# Antibody Fv mutations against a bacterial methyltransferase DNA-binding domain protein

The target was a bacterial methylated-DNA-[protein]-cysteine S-methyltransferase DNA binding domain-containing protein.

Target sequence: MDDFYSRIYALVAAIPPGKVATYGQIAELAGKPRGARAVGWAMHSTPRALHLPCHRVVNRSGTLAPTGVFDAPEVQRAMLEAEGVGFLPDGRIDLARHLWERGPAQQEGPGAPAVES

Starting Fv, with heavy (HC) and light (LC) chains each numbered sequentially: VH: DVQLQESGPSLVKPSQTLSLTCSVTGDSISRGYWSWIRKFPGNRLEYMGYVIMKGSTYYNPSLKSRISITRDTSKNQYYLDLNSVTTEDTATYYCANLKKGYWGQGTLVTVSA VL: DIVLTQSPATLSVTPGNSVSLSCRASQSVGMKFHWYQQKSHESPRLLIKYIRFSSSGIPSRFSGSGSGTDFTLSINSVETEDFGMYFCQQSYNEPVTFGGGTKLEIK

Here is the predicted structure of the unmutated complex.
Amino acid sequence: MDDFYSRIYALVAAIPPGKVATYGQIAELAGKPRGARAVGWAMHSTPRALHLPCHRVVNRSGTLAPTGVFDAPEVQRAMLEAEGVGFLPDGRIDLARHLWERGPAQQEGPGAPAVES
Amino acid sequence: DVQLQESGPSLVKPSQTLSLTCSVTGDSISRGYWSWIRKFPGNRLEYMGYVIMKGSTYYNPSLKSRISITRDTSKNQYYLDLNSVTTEDTATYYCANLKKGYWGQGTLVTVSA
Amino acid sequence: DIVLTQSPATLSVTPGNSVSLSCRASQSVGMKFHWYQQKSHESPRLLIKYIRFSSSGIPSRFSGSGSGTDFTLSINSVETEDFGMYFCQQSYNEPVTFGGGTKLEIK
Repeated sequence: MDDFYSRIYALVAAIPPGKVATYGQIAELAGKPRGARAVGWAMHSTPRALHLPCHRVVNRSGTLAPTGVFDAPEVQRAMLEAEGVGFLPDGRIDLARHLWERGPAQQEGPGAPAVES
Repeated sequence: DVQLQESGPSLVKPSQTLSLTCSVTGDSISRGYWSWIRKFPGNRLEYMGYVIMKGSTYYNPSLKSRISITRDTSKNQYYLDLNSVTTEDTATYYCANLKKGYWGQGTLVTVSA
Repeated sequence: DIVLTQSPATLSVTPGNSVSLSCRASQSVGMKFHWYQQKSHESPRLLIKYIRFSSSGIPSRFSGSGSGTDFTLSINSVETEDFGMYFCQQSYNEPVTFGGGTKLEIK
């Protein structure tokens, strides 16, 4: 019943197809910027009825590692490619193109125009 | 090496509670889906339910309020309780983590007067 | 519940020949579709996960294909150790469900 985990699940559910979010990004948006490891743990145990797109949660380097949300990196890659996610020649996710920008209620940075976010 | 091993009685009388333990070695039950699955005579497999982190559970509606799955992370064990059994609950019971492909060896539980 | 219908119920084959086993889902399961083998008095063994990806240690003669609601397990050049039961399984919706099985037996 952890409010943090409920926020993680809601954020992950909001990641659109064709986009990815990092563990750190989800942790920060859920209110605990240093909680990336806890996001990883939550992704291994999500309630199946939520149909969470856990394959869209990735590490900050864009590497598909066995310690990610999927035990099989080749499966995660196949799911992402089916959604149009591109990969760099070295096998990393093209985060410059596919990193999720925040949901419908976007927030601007302090004192900066909207272009900064 | 990851191993799952079921333990508990092989014979239970009707109306009693069937109680089984799954002991897990080589991996922690603190994360992931830790499930009970049974195979009836005639090879029909039924997914019974799971426990995940924080003790949250899912139960197959076919078992309604008869089923309880709990865990003890300090012992790295999780448990099945099935109440009010009938002879139709005679089956081989498996503990499993389907996502990882882990299965116990199975234990036959016969419900008979 | 998502119903998985396997056909045929029994498939007789001479070792060395190839076979295909069919499984149909009552609704789309995306990629969350898997195949298991179970021999007498053994636990199920995961063969193919997510439609087409082999589990660790599975011989290359086993392959999976399909999409949406129609899925196939192919066994190229059946060997004598392959005889037994084969189950499909979906993990898309709760409850997880299994097909009724296909018995692969020697002809």

All structures and outcomes here were computed, and none was tested experimentally.

## Trial 1: HC R31Y and K99P

HC R31, in CDR-H1, lay against target W41 and H44, while HC K99, in CDR-H3, grazed target V69 and D71. The mutant came out ahead of the starting design in the prediction and became the reference. The tyrosine kept only W41, and the proline brushed target R48. An aromatic neighbour may suit the tryptophan, but either mutation could explain the gain.

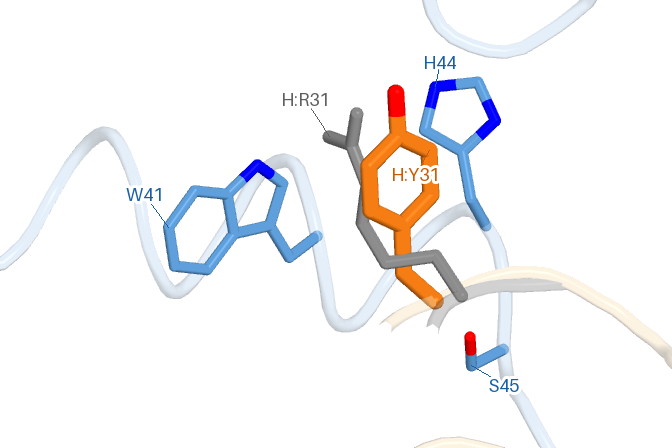
HC R31Y near target W41, H44 and S45, with the old side chain gray, the new one orange and target residues blue. Here and below, any dashes link polar atoms that lie close in one sampled model; a bond that most other predictions lack is treated as absent in the text.

## Trial 2: HC Y50K and LC F53R

HC Y50, in CDR-H2, only skimmed target T46, P47 and R48. LC F53, in CDR-L2, rested on helical target residues E74, V75 and A78. This pair came out far behind in the prediction, with no reliable pose. Lysine near R48 could be repelled, and arginine may cover the valine and alanine poorly.

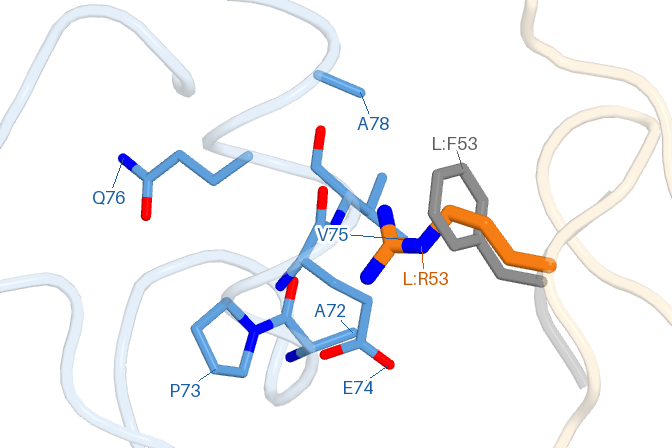
LC F53R laid onto the reference pose, around target E74, V75 and A78.

## Trial 3: LC F53D, Y92F and N93L

LC F53 sat on the target's E74–A78 patch. In CDR-L3, LC Y92 leaned on target H51 and LC N93 hydrogen-bonded to it. The prediction put the variant far behind and could not place it confidently. Aspartate beside E74 was a plausible liability, as was losing the polar partner of H51.

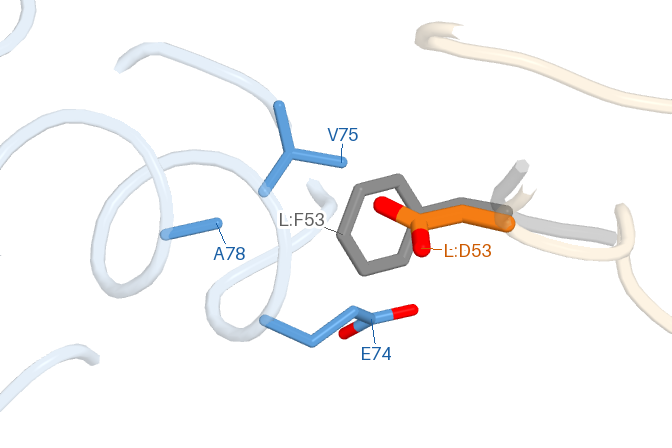
LC F53D laid onto the reference pose, with target E74, V75 and A78.

## Trial 4: HC Y33F and Y50F

HC Y33, in CDR-H1, lay across target S45, T46 and R48 and hydrogen-bonded to T46, including its backbone. HC Y50 lightly touched the same loop. Without their hydroxyls, the design fell far behind in the prediction and had no dependable pose. At least one hydroxyl probably mattered.

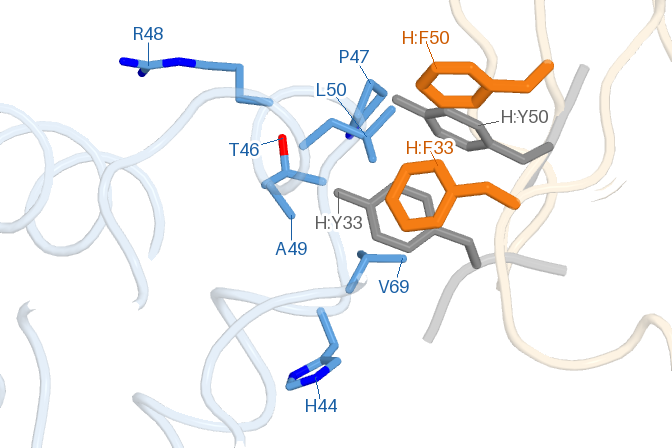
HC Y33F and Y50F by target T46, P47 and R48.

## Trial 5: HC Y50F and M53L

HC Y50 skirted target T46–R48, and its CDR-H2 neighbour HC M53 nestled against target Y5, A42 and S45. The result came out far behind in the prediction, its placement uncertain. Suspicion fell on the shared HC Y50F, since that tyrosine had hydrogen-bonded to the target R48 backbone in the starting design, though its faint contacts in the reference explained little.

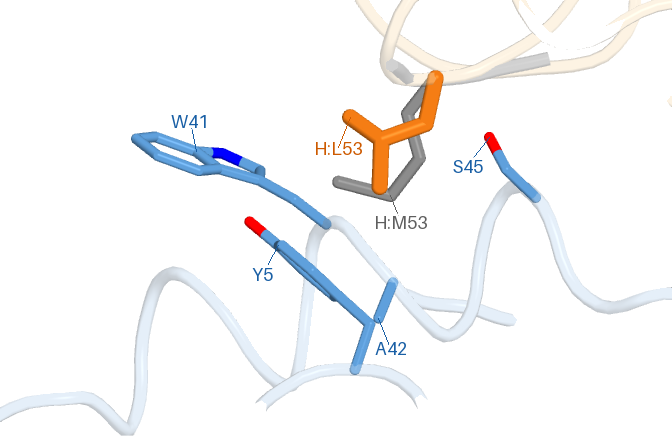
HC M53L with target Y5, W41, A42 and S45.

## Trial 6: HC Y31G and Y33D, LC Y92V

These tyrosines met the target at W41 (HC Y31), the S45–R48 stretch (HC Y33) and H51 (LC Y92). Their replacement came out behind in the prediction, and the pose shifted. HC D33 formed a salt bridge with target R48 and hydrogen bonds to the R48 and A49 backbone. However, HC G31 no longer reached W41, LC V92 scarcely reached H51, and HC M53 left target Y5. The new polar bonds apparently did not repay the lost packing.

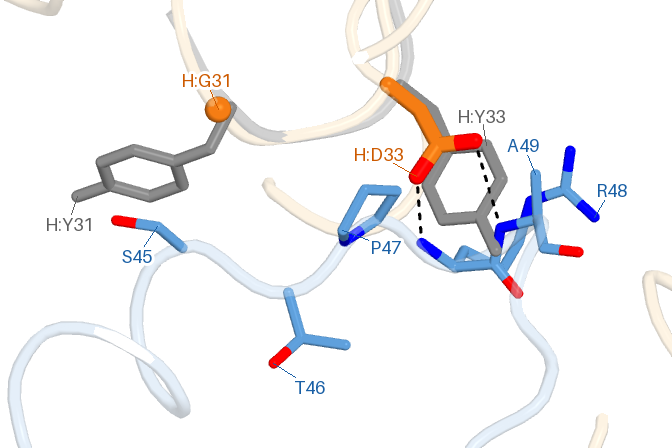
HC Y33D and Y31G near target S45–A49, with the old binder laid onto the new pose.

## Trial 7: HC Y31W and LC Y50F

HC Y31 rested on target W41, and LC Y50, in CDR-L2, covered target F70, V75 and M79. In the prediction, these conservative mutations came out far behind. HC W31 still met W41, and LC F50 kept V75 and M79 but lost F70. Reaching F70 may matter, although so small a change hardly accounted for so large a drop.

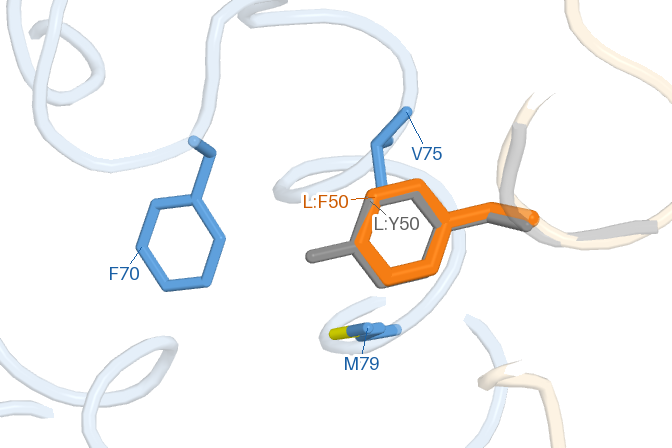
LC Y50F with target F70, V75 and M79.

## Trial 8: HC Y31N and Y33S

HC Y31 lay on target W41, while HC Y33 supplied packing and hydrogen bonds around target T46. The smaller polar residues left the design far behind in the prediction, without a credible pose. Removing both rings probably cost too much contact surface.

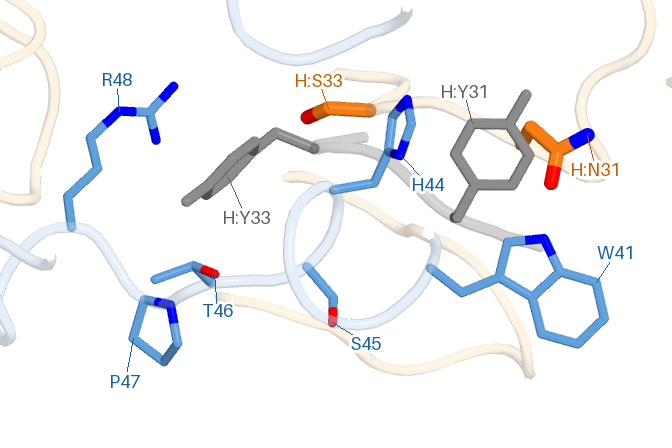
HC Y33S and Y31N near target W41 and H44–R48.

## Trial 9: HC Y50F, LC F53A and Y92F

HC Y50 bordered target T46–R48, LC F53 covered target E74, V75 and A78, and LC Y92 met target H51. The combination came out far behind in the prediction, and no trustworthy pose emerged. Alanine would leave the helical patch exposed, but both accompanying mutations had also appeared in earlier setbacks.

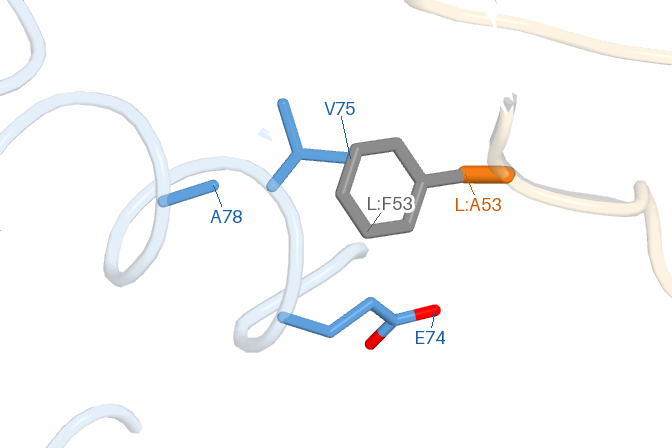
LC F53A laid onto the reference pose, beside target E74, V75 and A78.

## Trial 10: HC Y33Q, LC Y50W and S91G

HC Y33 gripped the target around T46, LC Y50 lay on target F70, V75 and M79, and LC S91, in CDR-L3, grazed target R48. This variant came out about level in the prediction, so the reference stayed. HC Q33 traded the tyrosine's contacts for a hydrogen bond to R48, while LC W50 and G91 kept their predecessors' partners. A ring at HC 33 thus seemed dispensable, at least in this combination.

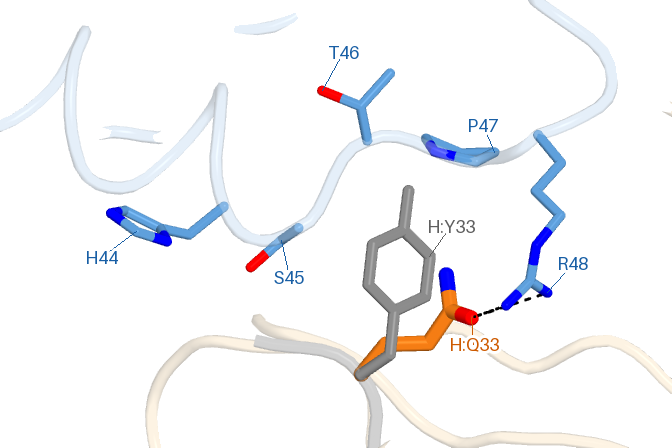
HC Y33Q alongside target H44–R48.

## Trial 11: LC K49W and R52F

Framework residue LC K49 brushed target D71 and A72, and LC R52, in CDR-L2, just reached target A78. The prediction placed the mutant far behind, with its pose unresolved. Such light contacts did not explain this, but the rings may have crowded the site or removed useful positive charge near target D71 and E74.

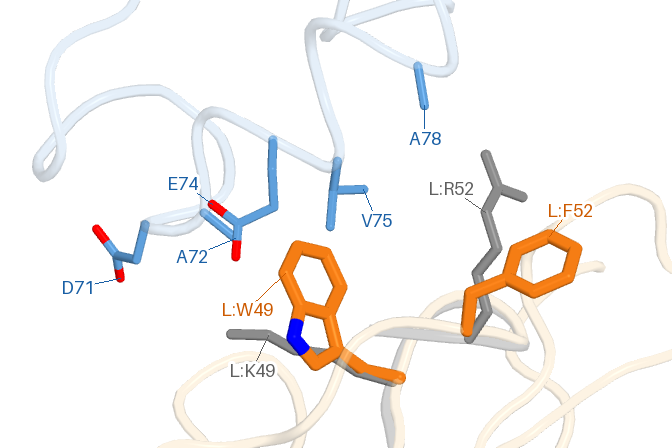
LC K49W and R52F laid onto the reference pose, near target D71, A72, E74, V75 and A78.

## Trial 12: HC Y31L and K54L, LC S91G

HC Y31 contacted target W41, HC K54 in CDR-H2 leaned on target Y5, and LC S91 skimmed target R48. The set came out behind in the prediction. Each replacement kept the same partner, so the contacts offered no clear reason.

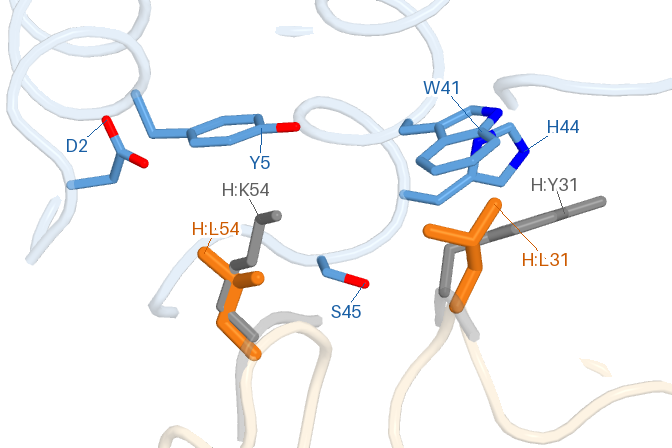
HC Y31L and K54L near target D2, Y5, W41, H44 and S45.

## Trial 13: HC Y31R, LC F53N and Y92T

HC Y31, LC F53 and LC Y92 presented rings to target W41, the E74–A78 patch and H51, respectively. With all of them swapped, the design landed far behind in the prediction and could not be positioned reliably. The starting design had accommodated HC R31, making the lost LC rings the likelier cause.

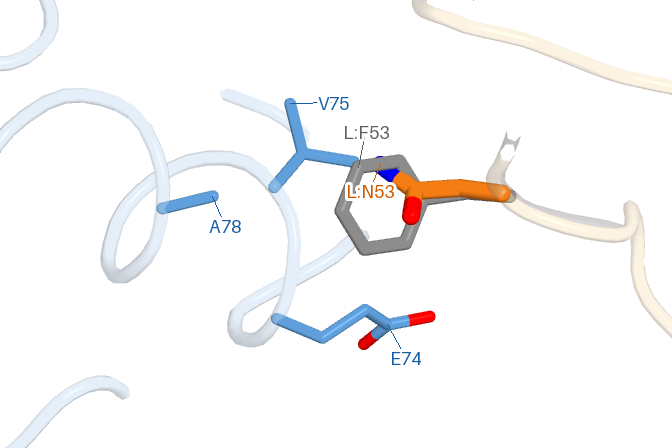
LC F53N laid onto the reference pose, facing target E74, V75 and A78.

## Trial 14: LC K49N and F53G

LC K49 lay at the edge of target D71 and A72, with LC F53 on the adjoining helix. This pair came out far behind in the prediction, lacking a convincing pose. Every variant that replaced LC F53 had fared similarly, suggesting that its hydrophobic cover mattered, though it was never mutated alone.

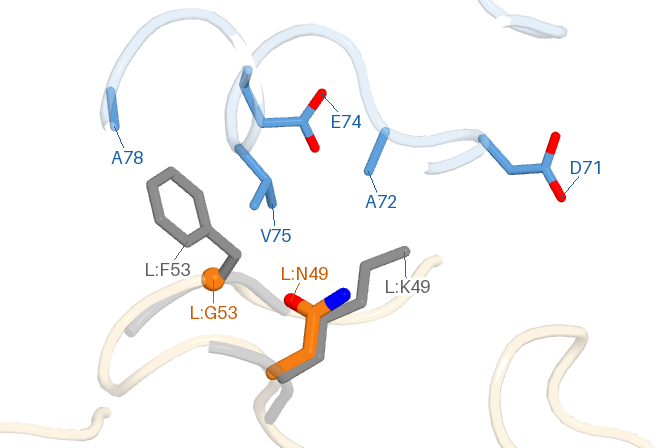
LC F53G and K49N laid onto the reference pose, by target D71, A72, E74, V75 and A78.

## Trial 15: HC G32A and LC E94L

HC G32, in CDR-H1, hydrogen-bonded through its backbone to target S45, and LC E94, in CDR-L3, lay against target R48 in a salt bridge. The mutant finished far behind in the prediction, with no secure placement. Leucine could not pair with the arginine's charge, and the added methyl may have disturbed the HC backbone.

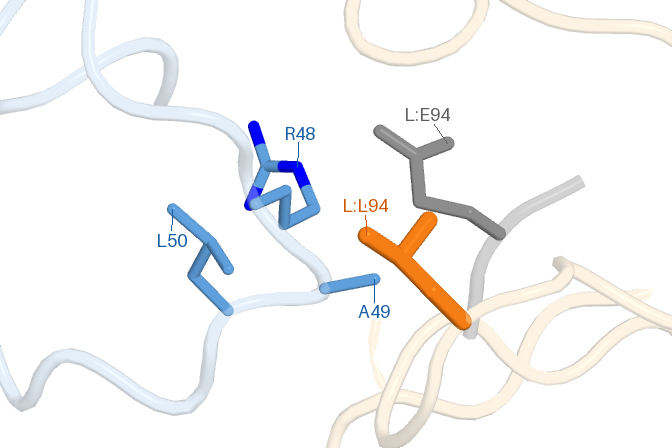
LC E94L with target R48, A49 and L50.

## Trial 16: HC M53L and LC N93D

HC M53 sat against target Y5, A42 and S45, and LC N93 hydrogen-bonded to target H51. Together the mutations came out ahead in the prediction, giving a new reference. HC L53 kept Y5 and S45, LC D93 added packing to the H51 hydrogen bond, and LC E94 reached target A49. Aspartate may suit the histidine, but the credit could not be divided. Leucine's acceptance here pointed further toward HC Y50F as the problem in trial 5.

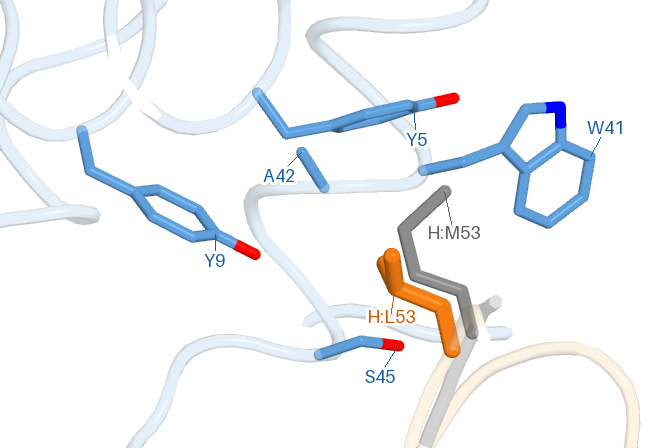
HC M53L among target Y5, Y9, W41, A42 and S45.

## Trial 17: HC I52T and K54G, LC S55A

In CDR-H2, HC I52 lay on target S45 and P47, and HC K54 on target Y5. LC S55, in CDR-L2, had no persistent target contact. The variant came out ahead in the prediction and replaced the reference. HC T52 both touched and hydrogen-bonded to S45, while HC G54 and LC A55 made no lasting contact. HC Y31 gained target H44 and HC L53 gained W41, although the LC D93 hydrogen bond and LC E94's contact with A49 disappeared. Smaller side chains may have let CDR-H2 settle closer, with threonine matching the polar serine.

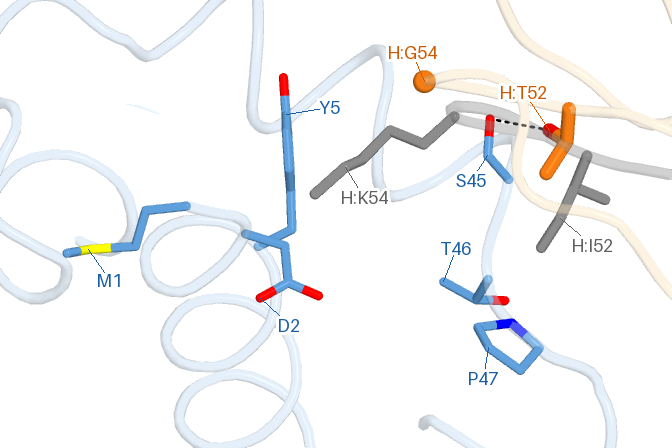
HC I52T and K54G near target Y5, S45, T46 and P47.

## What the predictions favor for this target

The best design came from trial 17, carrying HC R31Y, I52T, M53L, K54G and K99P with LC S55A and N93D. It came out far ahead of the start in the prediction, with a confidently modelled interface.

Final sequence: VH: DVQLQESGPSLVKPSQTLSLTCSVTGDSISYGYWSWIRKFPGNRLEYMGYVTLGGSTYYNPSLKSRISITRDTSKNQYYLDLNSVTTEDTATYYCANLPKGYWGQGTLVTVSA VL: DIVLTQSPATLSVTPGNSVSLSCRASQSVGMKFHWYQQKSHESPRLLIKYIRFSASGIPSRFSGSGSGTDFTLSINSVETEDFGMYFCQQSYDEPVTFGGGTKLEIK

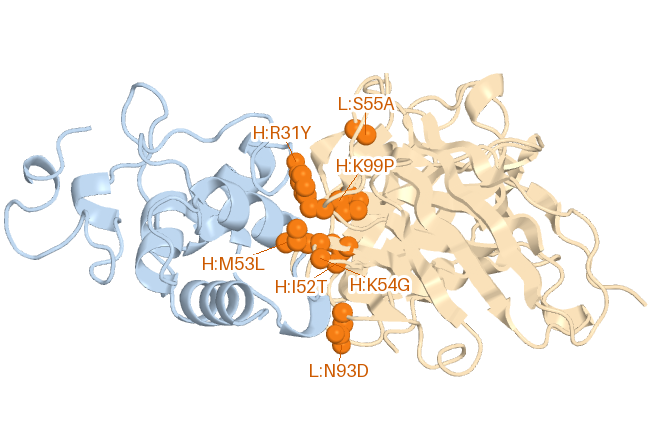
The final complex, with the target pale blue, the binder pale orange and side chains differing from the start as orange spheres.

Around target Y5, W41, A42 and H44, the predictions favored aromatic and aliphatic packing from HC Y31 and L53. The adjoining loop suited hydrogen-bonding partners: the HC G32 backbone and HC T52 for target S45, and HC Y33 for target T46.

On the target's F70–M79 surface, they favored hydrophobic cover from LC F53, LC M31 and a large ring at LC 50 that reached F70. Opposite charges paired LC E94 with target R48 and HC K100 with target D71, while LC Y92 and D93 lay against target H51.

The predictions argued against replacing LC F53 with small or polar residues, removing the hydroxyl from HC Y50 or LC Y50, and giving up LC K49, LC E94 or HC G32. Because every trial combined mutations, these cautions remain inferences, best supported where they recurred, at LC F53 and HC Y50.